Target, the H/ACA RNA-protein complex protein Gar1 from Archaea: MRVIGEVISLPAPNMALIRVVSLPKIGDFVYTEKKHYRGKVVDILGPTSKPYVLIRFEKSPKVGWRVVSYGRRRGIRRI
Starting nanobody, numbered like the target, sequentially from its first residue: DVQLQASGGGSVQAGGSLRLSCVASQNLAIFKIVGWYRQVPGSQRERVALIILEEIFYAGSVEGRFTISRDNAKNSIYLQMNNLKPEDSAVYYCRAIRATSYWGQGTQVTVSS

This is the structural model for those sequences.
């Protein structure tokens, strides 16, 4: 489990702006720590020294909620 | 649901100035993230300047020369461009982000040596 950051604003319902502590990639799936709402990283904003991300969630989170990642799913390797 | 209209582009000599305007069809104040991007043919749009909540960020290549601002009462986003260089030549697009991104149609800036 990796903390991505904290929800600091909701520009629209189901769209959250996160102040980043660990930078994800566009397209990554992430979860709110509370209630485990699933979201997808849709954009990365700001400079590399102070990045923000936009995440579209299945259900609207609240300001102050932490967002976490469980890392990439380990796929079965075909050999 | 907003339409953005960008204007103020044109041709200037190097060292000149231009002011770009972007007018939203309604209620710009609900947009917490606005900005300007630019694109030359064959390249991706690059960020030029952003307002994120109350903080302003610039691309390093334009910092000190360009100033982004917004006027919610006029539903407008501005880009003041000073000391223009030939490498600033591009189509400039305004952007406002809410449930999705809304883009202006672009305005051409051409800077000749």
């Amino acid at each position: 489990m990796r903390v991505i950051g904290e929800v600091i604003s909701l520009p629209a319902p189901n769209m959250a702006l996160i102040r980043v502590v660990s930078l994800p990639k566009i397209g990554d799936f992430v979860y709110t720590e509370k209630k485990h709402y699933r979201g997808k990283v849709v954009d990365i904003l700001g400079p590399t020294s102070k990045p923000y991300v936009l995440i579209r969630f299945e259900k609207s989170p609240k300001v102050g909620w932490r967002v976490v990642s469980y890392g990439r799913r380990r796929g079965i390797r075909r050999i | 649901d907003v339409q953005l209209q960008a204007s103020g582009g044109g041709s200037v000599q190097a060292g000149g100035s231009l002011r770009l305007s972007c007018v939203a069809s309604q209620n710009l104040a609900i947009f917490k993230i606005v900005g300007w991007y630019r694109q030359v043919p064959g390249s991706q749009r690059e960020r030029v300047a952003l307002i994120i909540l109350e903080e302003i960020f610039y691309a390093g290549s334009v910092e000190g020369r360009f100033t982004i601002s917004r006027d919610n009462a006029k539903n407008s986003i501005y880009l003041q461009m000073n000391n223009l260089k030939p490498e600033d030549s591009a189509v400039y697009y305004c952007r406002a982000i809410r449930a999705t991104s809304y883009w202006g149609q672009g305005t051409q800036v051409t800077v000749s040596s």

All structures and binding outcomes described here are computed, and none has been measured in an experiment.

The first step tests I33→L in CDR1 of the starting nanobody, which serves as the parent. The mutation is predicted to make the nanobody bind the target worse, so the parent is kept. In the parent, I33 sits against target residues L17, L45 and L54. L33 still reaches L17 and L54 but exchanges L45 for P11, and the neighboring binder residue K32 loses its hydrogen bond to target S9. Leucine is as greasy as isoleucine but branches differently, so side-chain shape probably matters here as well as hydrophobicity.

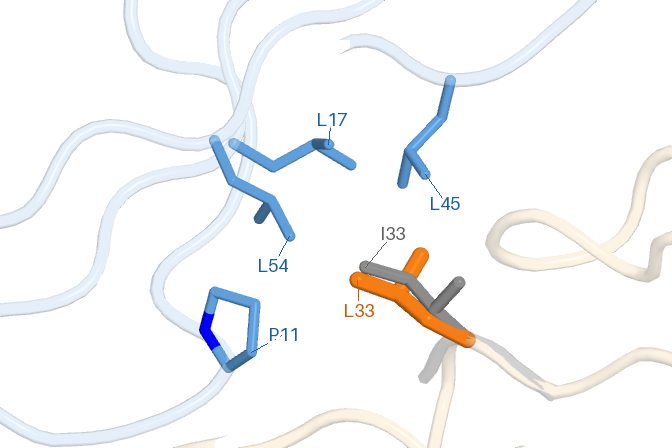
Close-up of I33→L, with the old side chain in gray, the new one in orange and target residues P11, L17, L45 and L54 in blue. These views use one predicted model apiece and draw its polar contacts as dashes; a bond that most other predictions lack is treated as absent in the text.

The next step takes I97→S, in CDR3. Relative to the parent, the mutant is predicted to bind far worse, and the mutation is dropped. I97 rests on target residues L45 and L54, both hydrophobic. For S97 the model gives no placement it can trust, so no new contacts can be read. A likely reason is that serine, small and polar, offers these leucines little in return for the lost isoleucine.

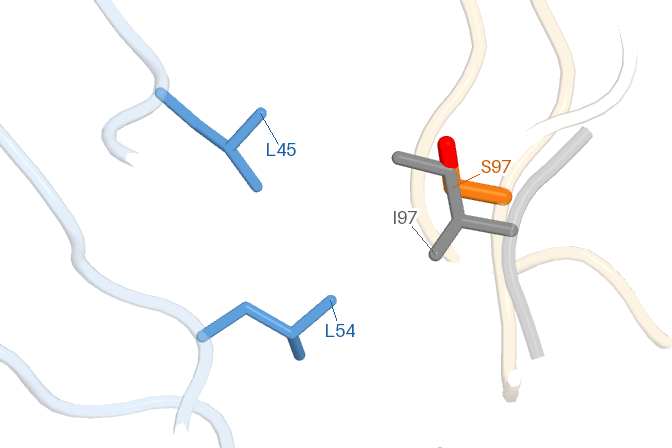
Close-up of I97→S, with target residues L45 and L54.

R95→Y also falls in CDR3. Carrying it, the nanobody is predicted to attach to the target much less firmly, and the parent stands. R95 forms a salt bridge with target D43. Tyrosine has no positive charge with which to replace that pairing, which plausibly accounts for much of the loss, although the position of Y95 itself is too uncertain to interpret.

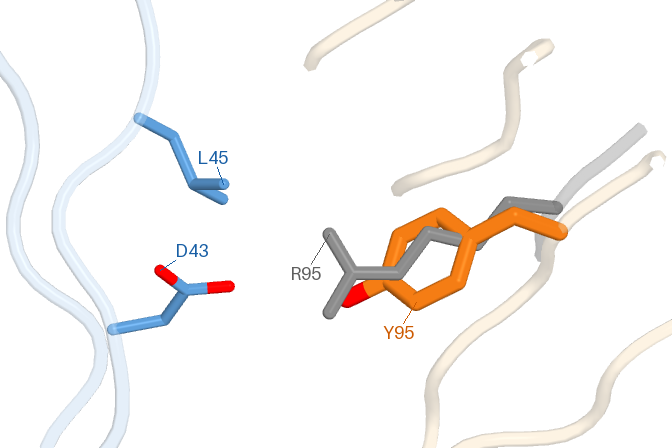
Close-up of R95→Y, with target residues D43 and L45.

I33→M returns to the CDR1 position. The mutation is predicted to disfavor complex formation, and it is not carried forward. M33 touches target P11, L17 and L45 but gives up L54. Elsewhere, binder R98 gains a hydrogen bond to the backbone of target P11, while K32 loses its bond to S9 and I97 loses its contact with L54. The gain does not appear to make up for the losses; methionine's unbranched, flexible side chain may simply suit this spot less well than isoleucine's compact one.

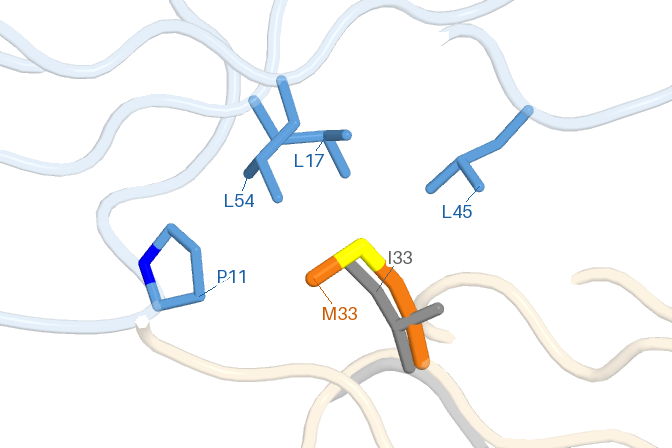
Close-up of I33→M, with target residues P11, L17, L45 and L54.

The double mutation K32→R/R98→N changes CDR1 and CDR3 together. Predicted binding to the target, given this pair, drops sharply, so both residues revert. In the parent, K32 hydrogen-bonds to target S9, whereas R98 only grazes P11, A12 and M15. Neither new side chain is placed reliably. K32→R keeps the positive charge and R98→N removes one, but with both made at once the loss cannot be assigned to either.

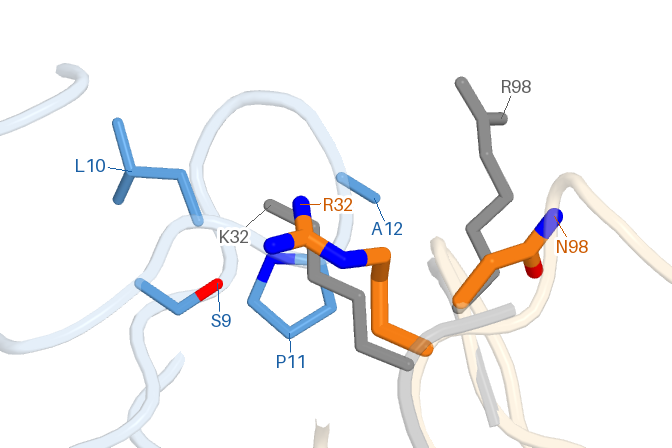
Close-up of K32→R/R98→N, with target residues S9, L10, P11 and A12.

E55→Q, in CDR2: predicted binding holds steady versus the parent, which is retained. E55 makes a salt bridge with target K50 and a hydrogen bond to Y52. Q55 is neutral but hydrogen-bonds to both residues, and binder I52 gains a contact with target L17. Glutamine is close to glutamate in size and still polar, so the retained hydrogen bonds may offset the missing charge.

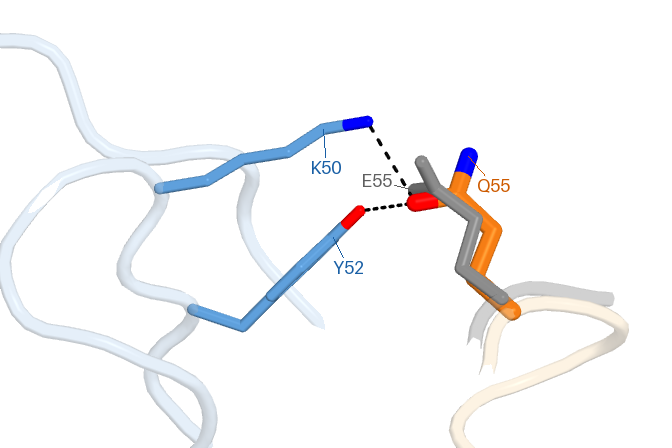
Close-up of E55→Q, with target residues K50 and Y52.

I33→V shortens the same CDR1 side chain. The mutation is predicted to make the nanobody bind the target worse, and isoleucine stays in the parent. V33 keeps its contacts with target L17 and L45 but no longer reaches L54. K32 now lies against P11 instead of hydrogen-bonding to S9. Valine is smaller than isoleucine, and the lost contact suggests that it fills the space less completely.

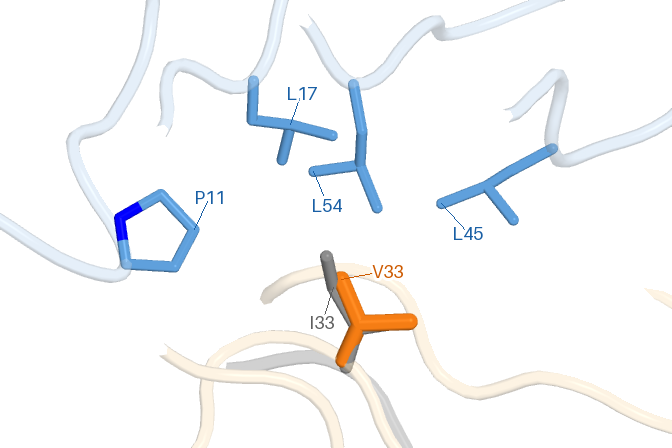
Close-up of I33→V, with target residues P11, L17, L45 and L54.

I52→M/I97→V pairs a CDR2 mutation with one in CDR3. Relative to the parent, the double mutant is predicted to bind far worse, and neither change is kept. I52 lies on target L45 and Y52, and I97 on L45 and L54. Both replacements are hydrophobic, yet the model cannot place either with confidence. Altered side-chain shape at the two positions is a possible cause, but their separate contributions remain unknown.

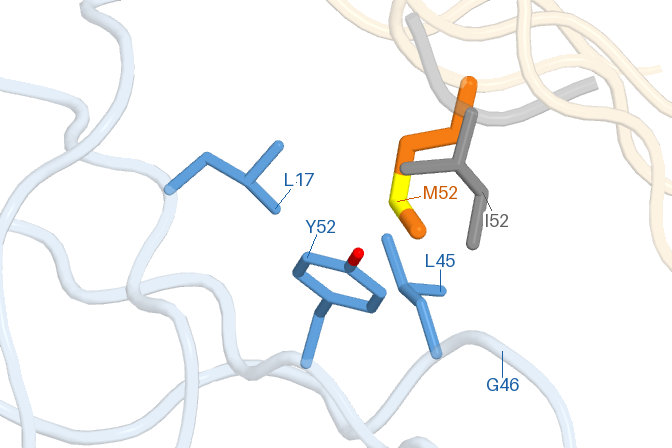
Close-up of the I52→M part of the double mutation, with target residues L17, L45, G46 and Y52.

I30→F/R98→I alters CDR1 and CDR3. Carrying this pair, the nanobody is expected to attach to the target much less firmly, and the parent is unchanged. Both original residues sit at the edge of the interface: I30 only brushes target P11, and R98 makes equally slight contact with P11, A12 and M15. The new side chains have no dependable placement. So large a loss is not explained by such minor contacts, and the pair does not show which mutation matters more.

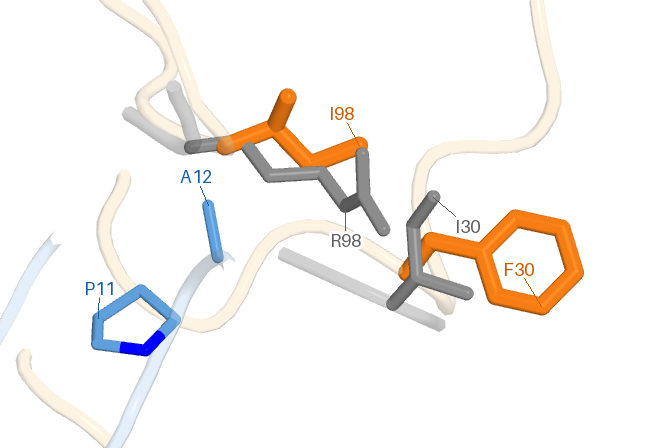
Close-up of I30→F/R98→I, with target residues P11 and A12.

F57→M is in CDR2. The mutation is predicted to leave complex formation unaffected, and the parent keeps its phenylalanine. F57 and M57 lie against the same target residues, P47, K50 and Y52. Both side chains are large and hydrophobic, which fits the unchanged prediction and suggests that an aromatic ring is not essential here.

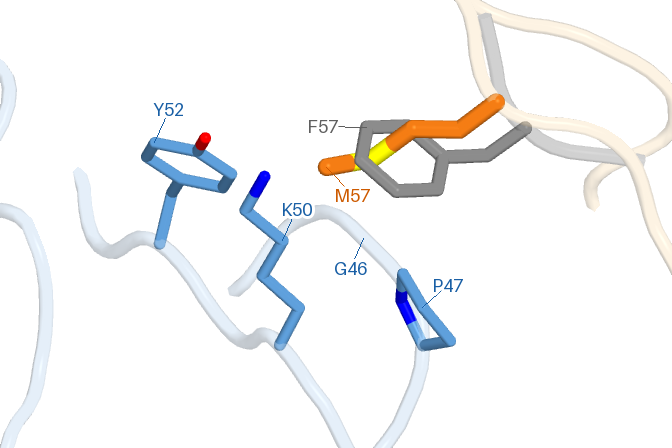
Close-up of F57→M, with target residues G46, P47, K50 and Y52.

I33→Q/E55→A changes CDR1 and CDR2 at once. Predicted binding to the target, given both, drops sharply, and the pair is discarded. I33 contributes its contacts with target L17, L45 and L54; E55 contributes the salt bridge with K50 and the hydrogen bond to Y52. Neither replacement is positioned reliably. Glutamine brings polarity to a greasy site, while alanine cannot form side-chain hydrogen bonds, so either change could plausibly hurt, and their shares cannot be separated.

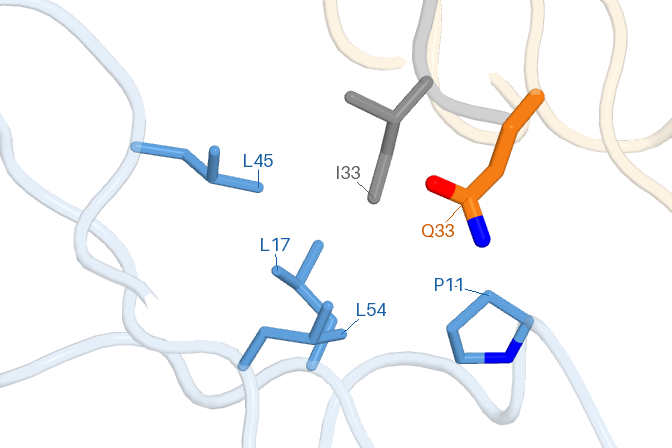
Close-up of the I33→Q part of the double mutation, with target residues P11, L17, L45 and L54.

A29→S, in CDR1: predicted binding holds steady versus the parent, which goes forward as it was. Neither A29 nor S29 has a lasting contact with the target. A small side chain replaced by another small one, away from the interface, would be expected to have little effect.

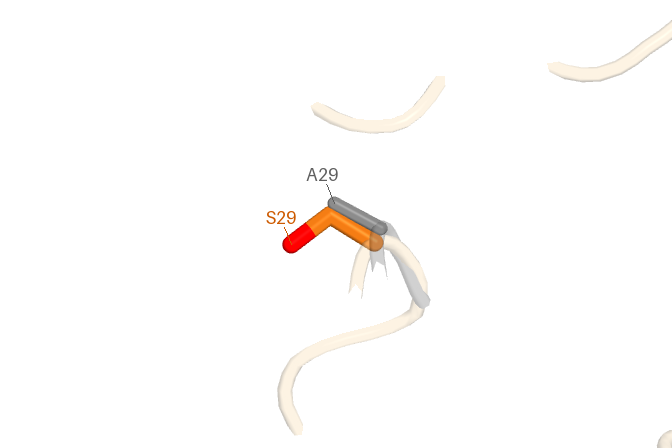
Close-up of A29→S, with no target residue close enough to be drawn.

I33→F puts an aromatic ring at the central CDR1 position. The mutation is predicted to make the nanobody bind the target far worse, so I33 remains. The contacts of I33 with target L17, L45 and L54 have no trustworthy counterpart for F33. Phenylalanine is hydrophobic but bulkier than isoleucine, and it may be too large for the space available.

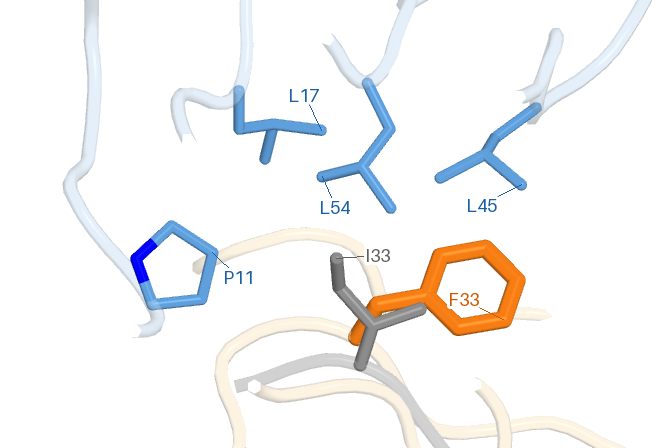
Close-up of I33→F, with target residues P11, L17, L45 and L54.

R98→L tests this CDR3 position alone. Relative to the parent, the mutant is predicted to bind worse, and the arginine is kept. R98 and L98 make the same slight contacts with target P11, A12 and M15, so the contacts do not explain the decline. Loss of the positive charge is the obvious chemical difference, but its role here is uncertain.

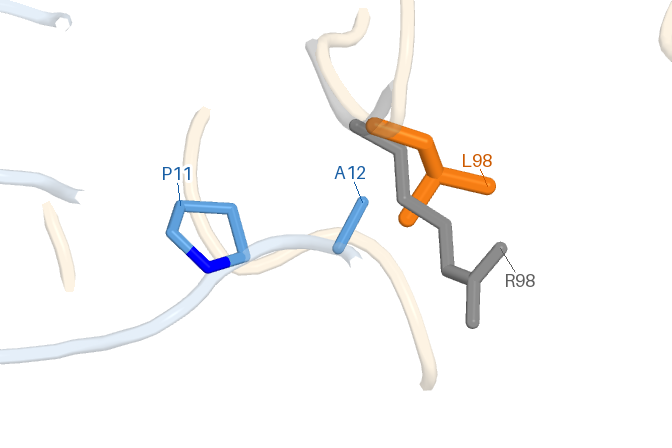
Close-up of R98→L, with target residues P11 and A12.

F57→D replaces the CDR2 phenylalanine with a small acidic residue. Carrying it, the nanobody is predicted to attach to the target more firmly, and the mutant becomes the new parent. The contacts alone would not suggest this: D57 touches target G46 and P47 but gives up K50 and Y52, and binder R47 loses its hydrogen bond to the backbone of G46. Aspartate's negative charge may suit a target rich in lysine and arginine, though no new salt bridge appears.

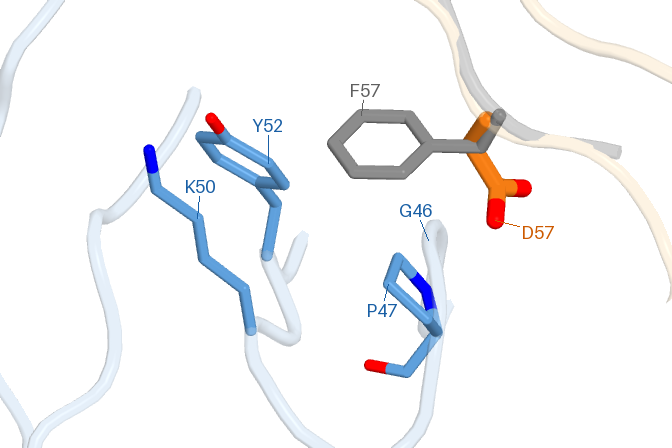
Close-up of F57→D, with target residues G46, P47, K50 and Y52.

L50→G/T100→Y, made on the parent carrying D57, combines a CDR2 mutation with one in CDR3. The pair is predicted to favor complex formation, and both changes join D57 in the parent. L50 lies against target L45, a contact that G50 lacks. T100 has no lasting contact, while Y100 comes only marginally close to target R56. K32 also loses its hydrogen bond to S9. These changes do not explain the predicted gain, and nothing here separates the two mutations.

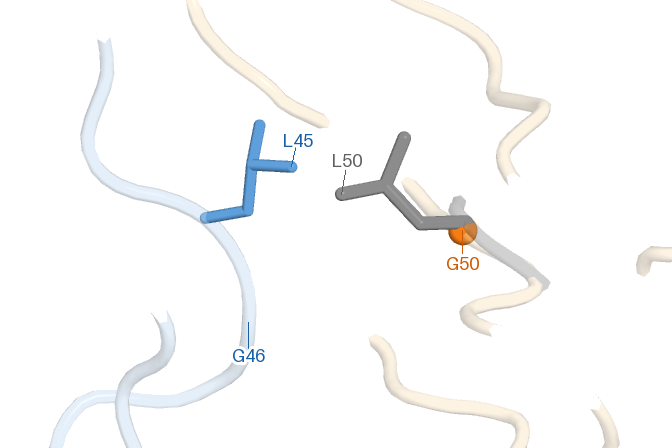
Close-up of the L50→G part of the double mutation, with target residues L45 and G46.

The overall best design is therefore the starting nanobody with F57→D, L50→G and T100→Y. It is predicted to bind far better than the start, with moderate confidence in its modelled interface.

Final nanobody: DVQLQASGGGSVQAGGSLRLSCVASQNLAIFKIVGWYRQVPGSQRERVAGIILEEIDYAGSVEGRFTISRDNAKNSIYLQMNNLKPEDSAVYYCRAIRAYSYWGQGTQVTVSS

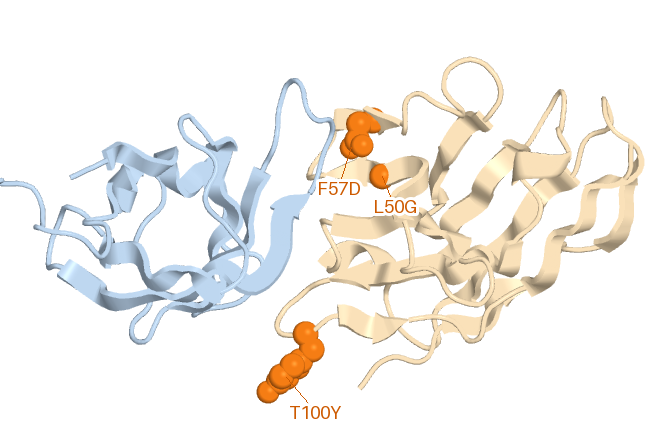
The whole final complex, with the target in pale blue, the binder in pale orange and the side chains that differ from the start as orange spheres.

For this target, the predictions favor a hydrophobic center flanked by charged and polar contacts. Binder I33, I52, L53 and I97 cover target I8, L17, L45, L54 and neighboring residues. Position 33 favors isoleucine over leucine, methionine, valine and especially phenylalanine, so greasiness alone is not enough. Position 97 disfavors serine; I52→M and I97→V are best avoided together, though neither was tested alone. At position 95, a positive charge facing target D43 is favored over tyrosine. Position 55 needs a side chain able to hydrogen-bond with K50 and Y52, and glutamate and glutamine are predicted to serve about equally. Position 57 tolerates methionine but favors aspartate. At position 98, arginine is preferred to leucine for reasons the contacts leave open. The hydrogen bond from K32 to S9 seems dispensable, since the best design lacks it. G50 and Y100 are favored as a pair, with their individual value unresolved.